Mutating a minibinder against ribonuclease P protein component 3

The target was ribonuclease P protein component 3, or possibly one domain of it, from an unclassified Candidatus Bathyarchaeota archaeon. The starting design was a minibinder of 93 residues. All structures and binding effects described here were computed, and none was measured.

Target sequence: MRKYIDLHFRPSTPDKVKEMLTLASELGYGQVASTIQATGVDSRITIAARLDLEAKRSRELLDALNKSRRRFDIIAVKCLTKEVARQAAKDDRVDILKFPDDPTLRKHNWLDHHEAELVEGTERAYEVDACDLIANSPTHLAKVINQIKRDLAVAAKHDINIILSSGASTPLAMREPRALTALASLLDIEEDCATDMISTIPEAILRRNRAKLEEEL

Starting binder sequence: MSKKEKKRRKKLRRYARFLGFASAEELLDAVFKDFEDEEEKKKVLEGVVEFLGRIVAAAKSKGKKKIRSKEERDKELRKVRPEANNLRKLARR

The two are predicted to dock like this:
């Protein structure tokens, strides 16, 4: 039986975290990662601490990574510039690479072969958030889909891991596993591949970081 | 008011035509195949119509002008039904 994992909850308050964890368990998730923690965390579902970073310059990214040392289980970087994309791809502390969801910002910034070469051979991943596929207008969605598919083509050539996450800020934005894998078909991702993207692939990221922590201690 | 319902039905007729259904009603019957409760269908209808718009937009981005086969139509339904079921689960809370 597969363990389903959603690595991207973005709740606004600690109280919202508790509500989302209860729902995640009901939807069939065994693990999640959240940008905010709450006291009295429900032990029925494992929760990892996630940091979302954005930076326009490499130095800002490096400073943020240094300051967040050992405070988070997972670090994701939204690469707002090519400079940051290159720096994030180089840095082993970065688990997840993300690119802007705004099509105009994506025009000059996508996952390219140089960044892919820096990531390949690791558990580190490119992330697709379901909220980016649902929240956009139909007109912008077509552009977003085409831009993500460009990234996916590069990722496929370099065997880069892909993860699917909800990106949910509220319970209403959460998706059960079957709904997430169905959304992946908008990107022409086969069901078996999409299932791995919400199970074994995010699990490998979590295991990598646990093993790394144990070596350091 | 019927103005909101009229606009929604116009969208549904357009989506049904694109997806290869004879009518908006046929499309909705296919989407809600596993729904037994009319109140639940009503609660999620707006979200379903919005998601259908995304499905149609995605197909158009691939250059499709109309879905012409039952196989392609069923493929699109496999995208829509899980979203409808998810919305139903959220509405029950």
């Amino acid at each position: 039986m597969r363990k389903y994992i959603d690595l991207h909850f973005r709740p606004s308050t600690p109280d919202k975290v508790k509500e989302m964890l209860t729902l995640a368990s009901e939807l069939g998730y065994g693990q999640v990662a959240s940008t905010i923690q709450a006291t009295g965390v429900d032990s029925r579902i494992t929760i990892a601490a996630r940091l979302d970073l954005e930076a326009k310059r490499s130095r800002e990214l490096l400073d943020a990574l240094n300051k967040s040392r050992r405070r988070f289980d997972i670090i994701a970087v939204k690469c707002l510039t090519k400079e940051v994309a290159r720096q994030a791809a180089k840095d082993d502390r970065v688990d997840i690479l993300k690119f802007p969801d705004d099509p105009t910002l994506r025009k000059h910034n996508w996952l390219d072969h140089h960044e892919a070469e820096l990531v390949e051979g690791t558990e580190r991943a490119y992330e697709v958030d379901a909220c980016d596929l649902i929240a956009n207008s139909p007109t912008h969605l077509a552009k977003v889909i085409n831009q993500i598919k460009r990234d996916l083509a590069v990722a496929a050539k370099h065997d880069i891991n892909i993860i699917l996450s909800s990106g949910a800020s509220t319970p209403l934005a959460m998706r059960e596993p079957r709904a997430l894998t169905a959304l992946a078909s908008l990107l022409d991702i086969e069901e078996d591949c999409a299932t791995d993207m919400i199970s074994t692939i995010p699990e490998a990221i979590l295991r990598r970081n646990r093993a790394k922590l144990e070596e350091e201690l | 008011m019927s103005k909101k319902e009229k606009k929604r039905r116009k969208k549904l007729r357009r989506y049904a035509r694109f997806l290869g259904f004879a009518s908006a009603e046929e499309l909705l019957d296919a989407v809600f195949k596993d729904f037994e409760d009319e109140e639940e269908k009503k609660k999620v209808l707006e979200g379903v119509v919005e998601f259908l718009g995304r499905i149609v937009a995605a197909a158009k981005s691939k250059g499709k002008k109309k879905i012409r086969s039952k196989e392609e139509r069923d493929k699109e339904l496999r995208k829509v039904r899980p979203e409808a079921n998810n919305l139903r689960k959220l509405a029950r809370r």

The binder sat on the target mainly through helices 3 and 4. In helix 3, F51, R54, A57 and S61 lay against target L183, I134, P138 and A142, respectively, and K62 formed a salt bridge with target D188. In helix 4, K79 and P82 rested on the target helix spanning R178 to S185, while E83, N86 and K89 engaged the target loop from M174 to E176. Binder L90 and R93 reached target L23.

Each step was compared with the parent, the best design up to that point, which was replaced only when a variant improved on it.

Step 1. With I55Y, the predicted grip on the target loosened. Binder I55, in helix 3, had only grazed target L186, whereas the tyrosine packed against it. The added contact does not explain the loss, although a bulky ring with a polar hydroxyl may have been awkward beside this leucine.

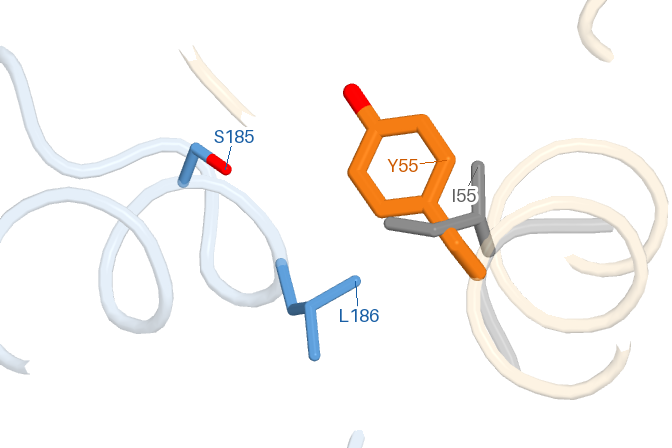
Binder mutation I55Y near target S185 and L186, with the old side chain gray, the new one orange and target residues blue. Only one of the repeated predictions is pictured each time, with dashes for its possible hydrogen bonds; the text follows the consensus of the predictions, so the two can differ.

Step 2. The binder was changed by L90M, and predicted binding was impaired. In helix 4, the leucine had lain against target L23 and L172. Methionine kept the first but exchanged the second for target L27, so its longer, more flexible chain may have fitted this hydrophobic patch less well.

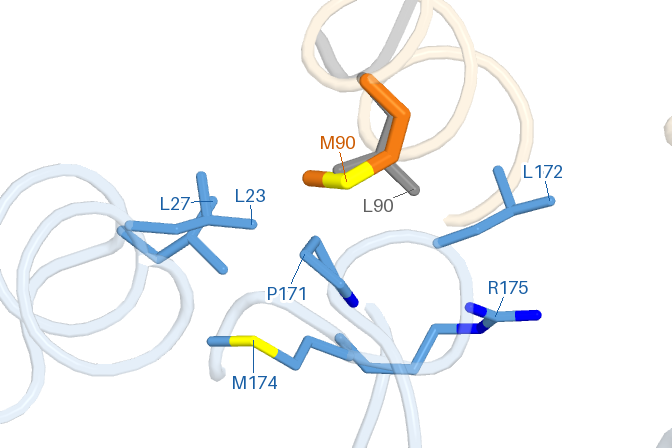
L90M among target L23, L27 and L172.

Step 3. According to the model, R54L/P82R greatly weakened the interface, and no reliable binding arrangement emerged. Binder R54 had hydrogen-bonded to the backbone of target I134 and N136, which a leucine side chain cannot do. Binder P82 had packed against target R178 and A182, where an arginine might meet charge repulsion. Either mutation could have been responsible.

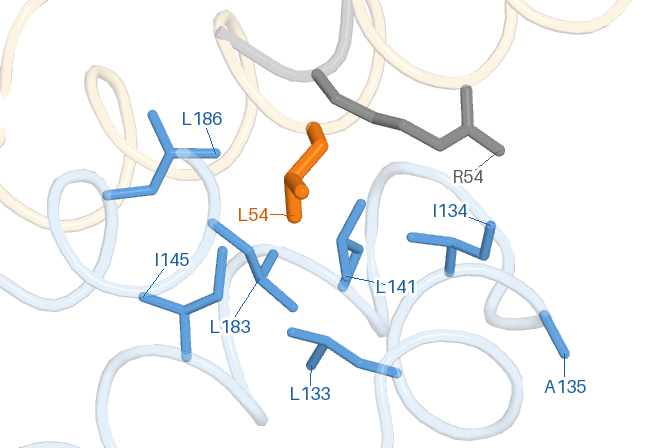
R54L beside target I134, L141 and L186.

Step 4. The G53R variant's predicted affinity sank below the parent's. The glycine in binder helix 3 had scarcely reached target P138, while arginine packed on it and hydrogen-bonded to the backbone of target N136. These gains leave the result unexplained.

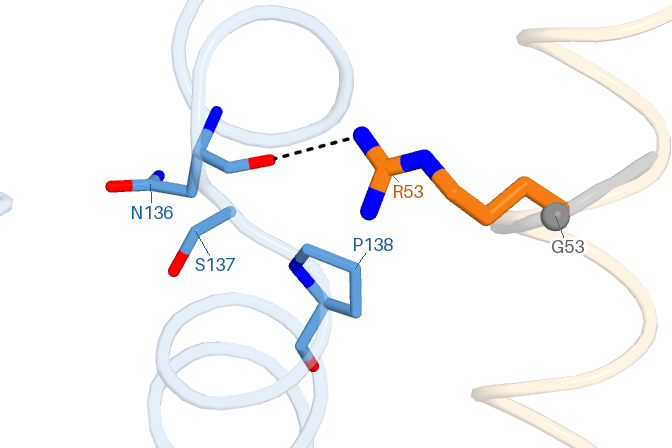
G53R beside target N136, S137 and P138.

Step 5. With S61N/L90V, the modelled grip tightened. Binder N61 preserved the serine's packing on target A142, and its longer amide side chain added a hydrogen bond to target N146. Binder V90 retained the leucine's contacts with target L23 and L172. Elsewhere, binder F51 gained target I134 and binder K89 gained target L27. The new hydrogen bond was a plausible cause, but neither mutation was tested alone. Both were carried forward.

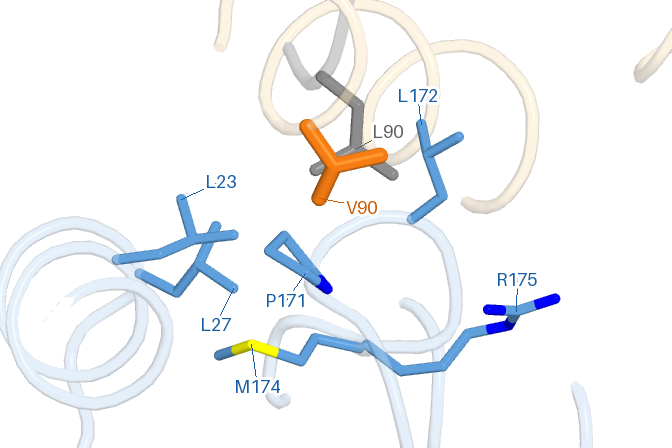
L90V among target L23, L27 and L172.

Step 6. The mutation N86H enhanced predicted binding. Like the asparagine, binder H86 hydrogen-bonded to the backbone of target M174 and E176 and packed on target R175, E176 and A179. Its ring also reached target L27, suggesting that it added packing surface while still satisfying the loop. The gain came despite lost packing of binder F51, K89 and V90 on target I134, E176 and L23, respectively. This variant became the parent.

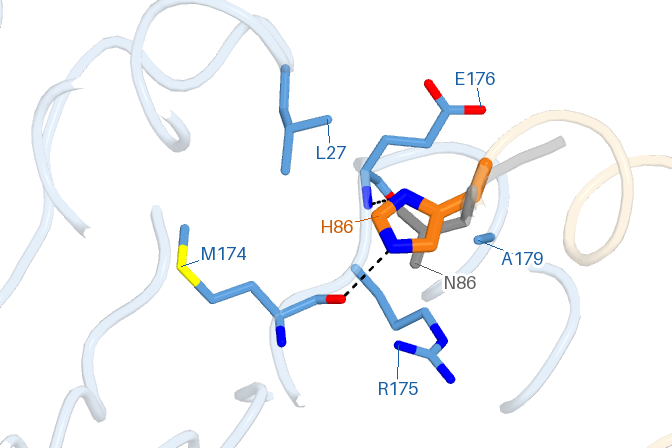
N86H among target L27, M174, R175, E176 and A179.

Step 7. In the model, R54K left the interface about as strong as before. Like the parent's arginine, the lysine hydrogen-bonded to the backbone of target I134 and packed on target I134 and L141. A hydrogen-bond donor on a hydrocarbon stem apparently sufficed. The parent kept R54.

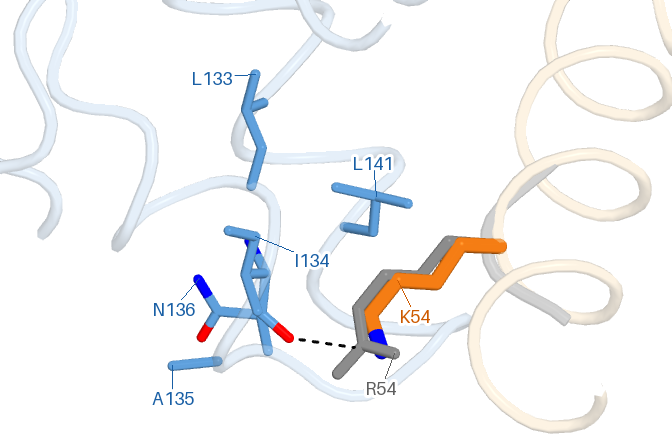
R54K beside target I134, N136 and L141.

Step 8. The H86R variant's expected affinity fell far below the parent's, and the binder could not be placed with confidence. Histidine had fitted between target L27 and the loop around target R175. Arginine can also donate hydrogen bonds, but it was probably too long for this site and may have been repelled by target R175.

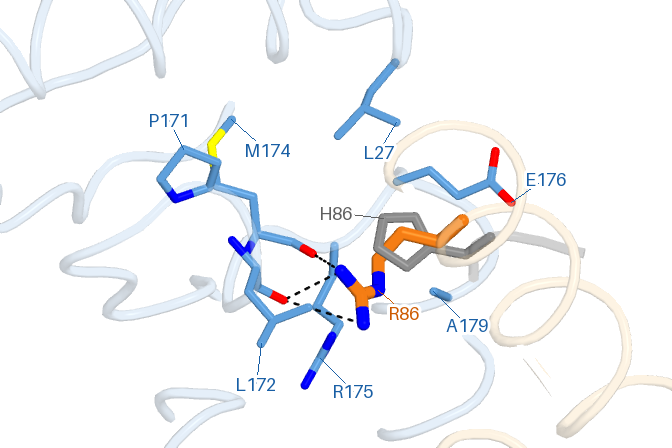
H86R near target L27, R175, E176 and A179.

Step 9. With N61S/H86R, the predicted grip loosened sharply, again without a dependable pose. Serine at binder position 61 removed the amide that had bonded to target N146. Because H86R alone had already been so damaging, this step said little about the serine.

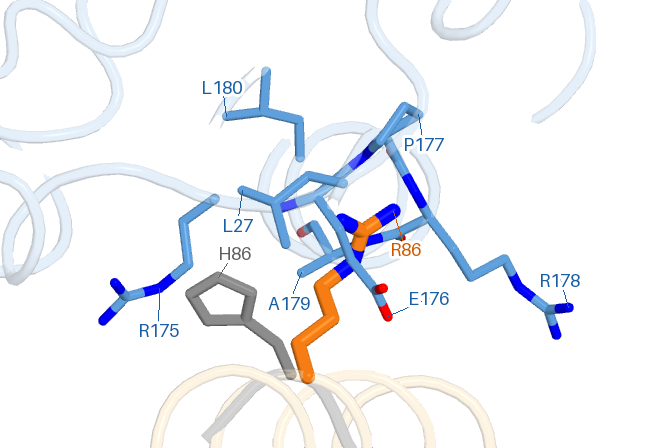
H86R, with the variant laid onto the parent's pose, near target L27, R175, E176 and A179.

Step 10. The binder was changed by A57G/A58G, and predicted binding was severely impaired, with no clear docking position. Binder A57 had packed on target P138, and binder A58 had lightly brushed target I145 and L186. Glycines removed the methyl groups facing these nonpolar residues and may also have destabilized helix 3.

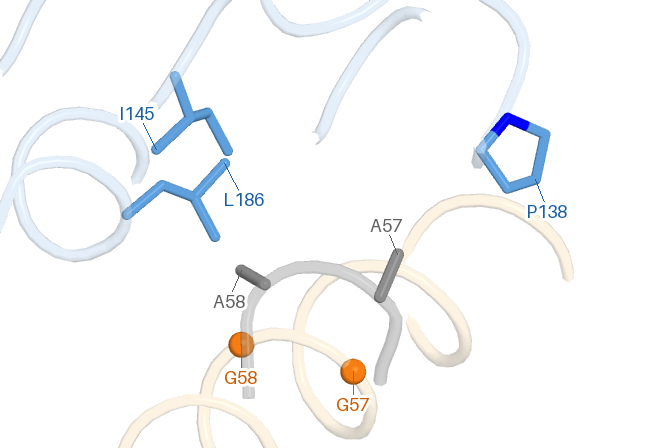
A57G/A58G opposite target P138, I145 and L186.

Step 11. The model indicated that R54H/E83Y strengthened the interface. Binder H54 kept the arginine's packing on target I134 and L141, added P138 and L186, and moved its hydrogen bond from the target backbone at I134 to that at N136. Binder Y83 replaced the glutamate's salt bridge to target R175 with a hydrogen bond, still packed on that residue, and extended to target A179 and L183.

Binder F51 also gained target A182 and L186, and binder A58 settled onto target L186, although binder P82 lost target A182. Both rings seemed to cover nonpolar surface while keeping a polar partner, but their contributions were not separated. Both were carried forward.

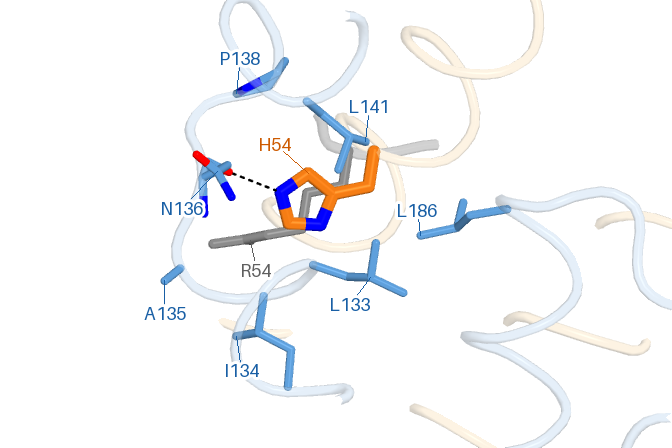
R54H among target I134, N136, P138, L141 and L186.

Step 12. The K62E/R78Y variant's computed affinity dropped far below the parent's, and its placement was uncertain. Binder K62 had formed a salt bridge with target D188, which glutamate would be expected to repel. Binder R78, in helix 4, had only skimmed target R178. Charge reversal was the more obvious explanation, though the tyrosine could also have contributed.

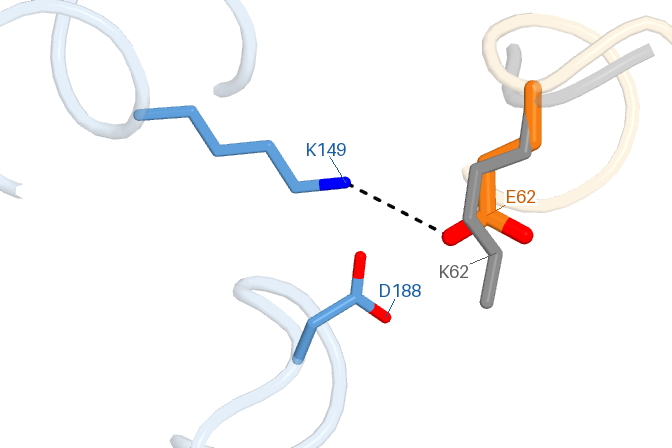
K62E near target K149 and D188.

Step 13. With R78Q/K89L, the modelled grip loosened greatly, and no convincing complex was obtained. Leucine could not maintain the salt bridge from binder K89 to target E176, while glutamine replaced binder R78 at its marginal contact with target R178. The salt bridge may have mattered, but this step and the previous one both removed R78, so an unseen role for it remained possible.

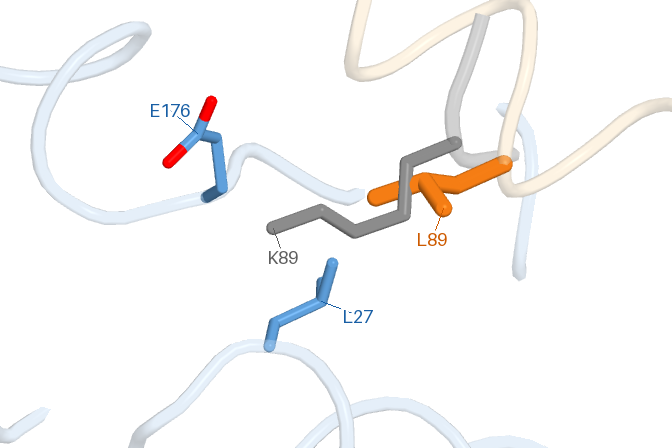
K89L near target L27 and E176.

Step 14. The mutations A58T/H86F strongly impaired predicted binding and left the pose unresolved. Phenylalanine offered a ring at binder position 86 but lacked the nitrogens with which histidine could bond to the target loop backbone. The branched threonine may have crowded target L186, against which binder A58 had packed. The two effects could not be distinguished.

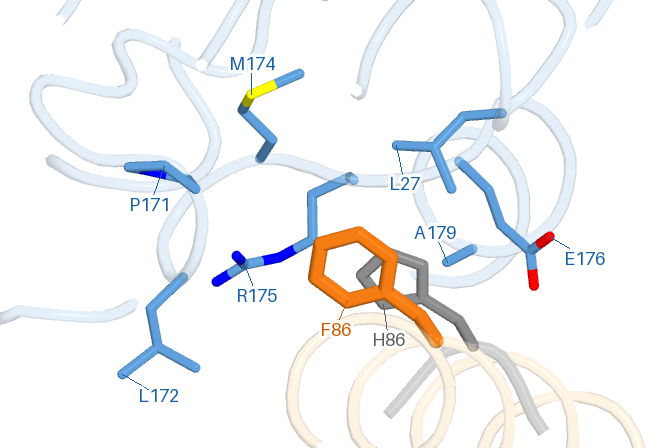
H86F near target L27, M174, R175 and E176.

Step 15. By the model's account, K62L/K79L weakened the interface so much that no trustworthy pose remained. Binder K62 had paired with target D188, and binder K79 had lain against target S185. Leucine offers neither charge nor hydrogen bonding and probably suited one or both of these polar neighbors poorly.

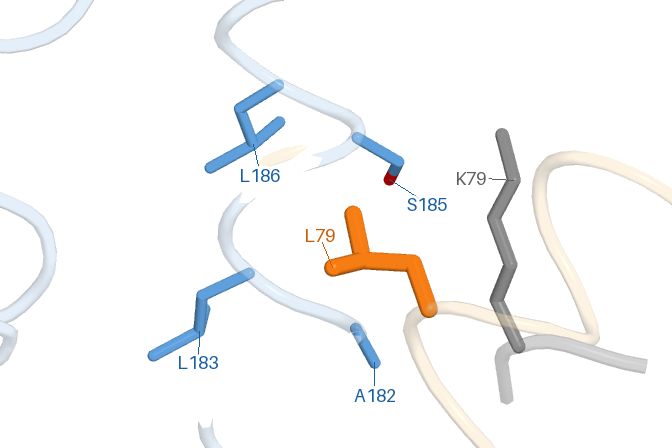
K79L beside target A182, L183, S185 and L186.

Step 16. The H54R/K62N variant's predicted affinity stayed roughly level with the parent's. Binder R54 packed on target I134, L141 and L186 and bonded to the target backbone at L133 and A135, giving up the histidine's contacts with target N136 and P138. Binder N62 replaced the salt bridge with hydrogen bonds to target K149 and D188, and binder F51 lost target L186. Neither H54 nor a positive charge at position 62 thus appeared indispensable, at least in this combination. The parent was retained.

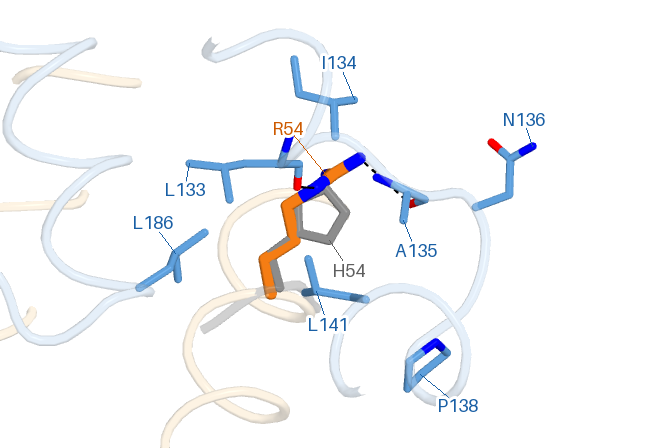
H54R among target L133, I134, A135, L141 and L186.

Step 17. With P82G/Y83L, the predicted grip loosened drastically, and the binder's position became uncertain. Glycine removed the ring that binder P82 had set against target R178. Leucine at binder position 83 could not reproduce the tyrosine's hydrogen bond to target R175 and might not span target A179 and L183. Either loss could account for the result.

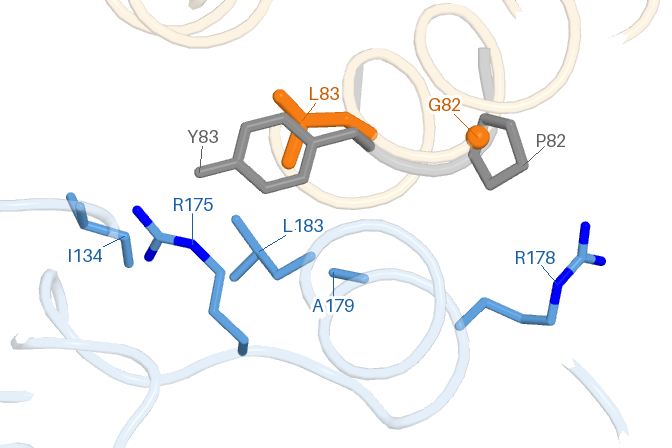
P82G/Y83L, with the variant laid onto the parent's pose, near target R175, R178, A179 and L183.

Step 18. The binder was changed by N61S/H86N, and a large impairment of binding was predicted. Binder S61 held no consistent contact, abandoning target A142 and N146. Binder N86 still packed on target R175, E176 and A179 but lost L27 and the backbone hydrogen bonds. Binder H54 and A58 also lost target P138 and L186, respectively, although binder V90 touched target L172. This return to starting residues agreed with steps 5 and 6, without showing how the loss was divided.

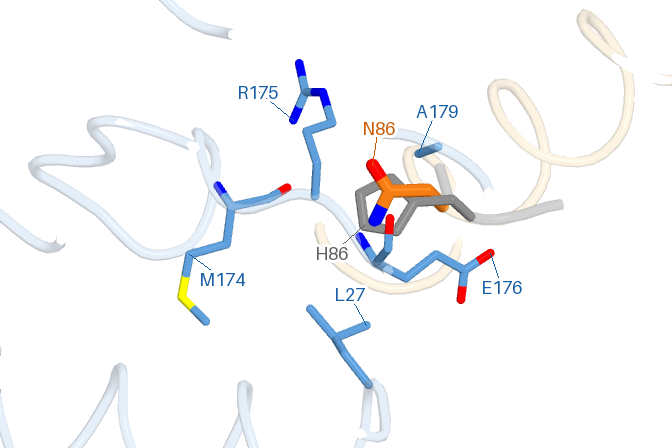
H86N among target L27, M174, R175, E176 and A179.

The best design overall came from step 11 and carried R54H/S61N/E83Y/N86H/L90V. Its interface was modelled with confidence, and its predicted binding was far better than that of the starting design.

Final binder sequence: MSKKEKKRRKKLRRYARFLGFASAEELLDAVFKDFEDEEEKKKVLEGVVEFLGHIVAAAKNKGKKKIRSKEERDKELRKVRPYANHLRKVARR

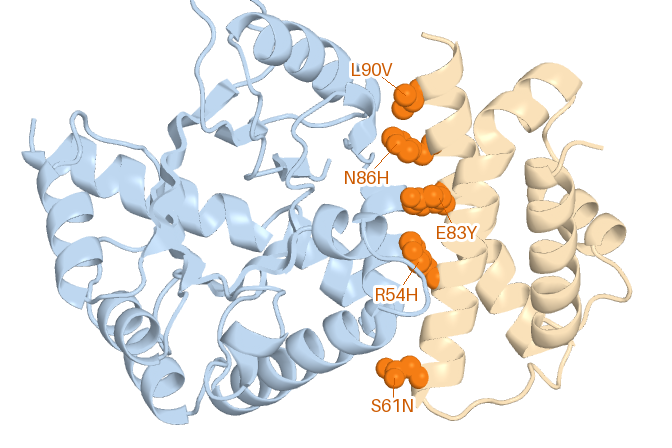
The final complex, with the target pale blue, the binder pale orange and side chains that differ from the start as orange spheres.

For this target, the predictions favor side chains that combine packing with hydrogen bonding. The clearest case is histidine at binder position 86, between target L27 and the backbone of target M174 and E176. Binder position 54 appears to need a donor that also packs on target I134 and L141, with histidine, arginine and lysine each accommodated. Binder Y83, facing target R175, A179 and L183, and binder N61, facing target N146, fit the same pattern, although each was favored only as part of a pair.

Around these positions, the best model keeps binder F51 and the small A57 and A58 on the nonpolar surface formed by target P138, L183 and L186, with binder P82 against target R178. At the edges, it keeps a polar partner for target D188 at binder position 62, and salt bridges from binder K89 and R93 to target E176 and E26.

The predictions argue against the binder mutations G53R, I55Y and L90M, and strongly against H86R. Paired mutations also suggest avoiding glycine at contacting helix positions, an acidic residue opposite target D188, and purely nonpolar replacements for side chains that make hydrogen bonds or salt bridges.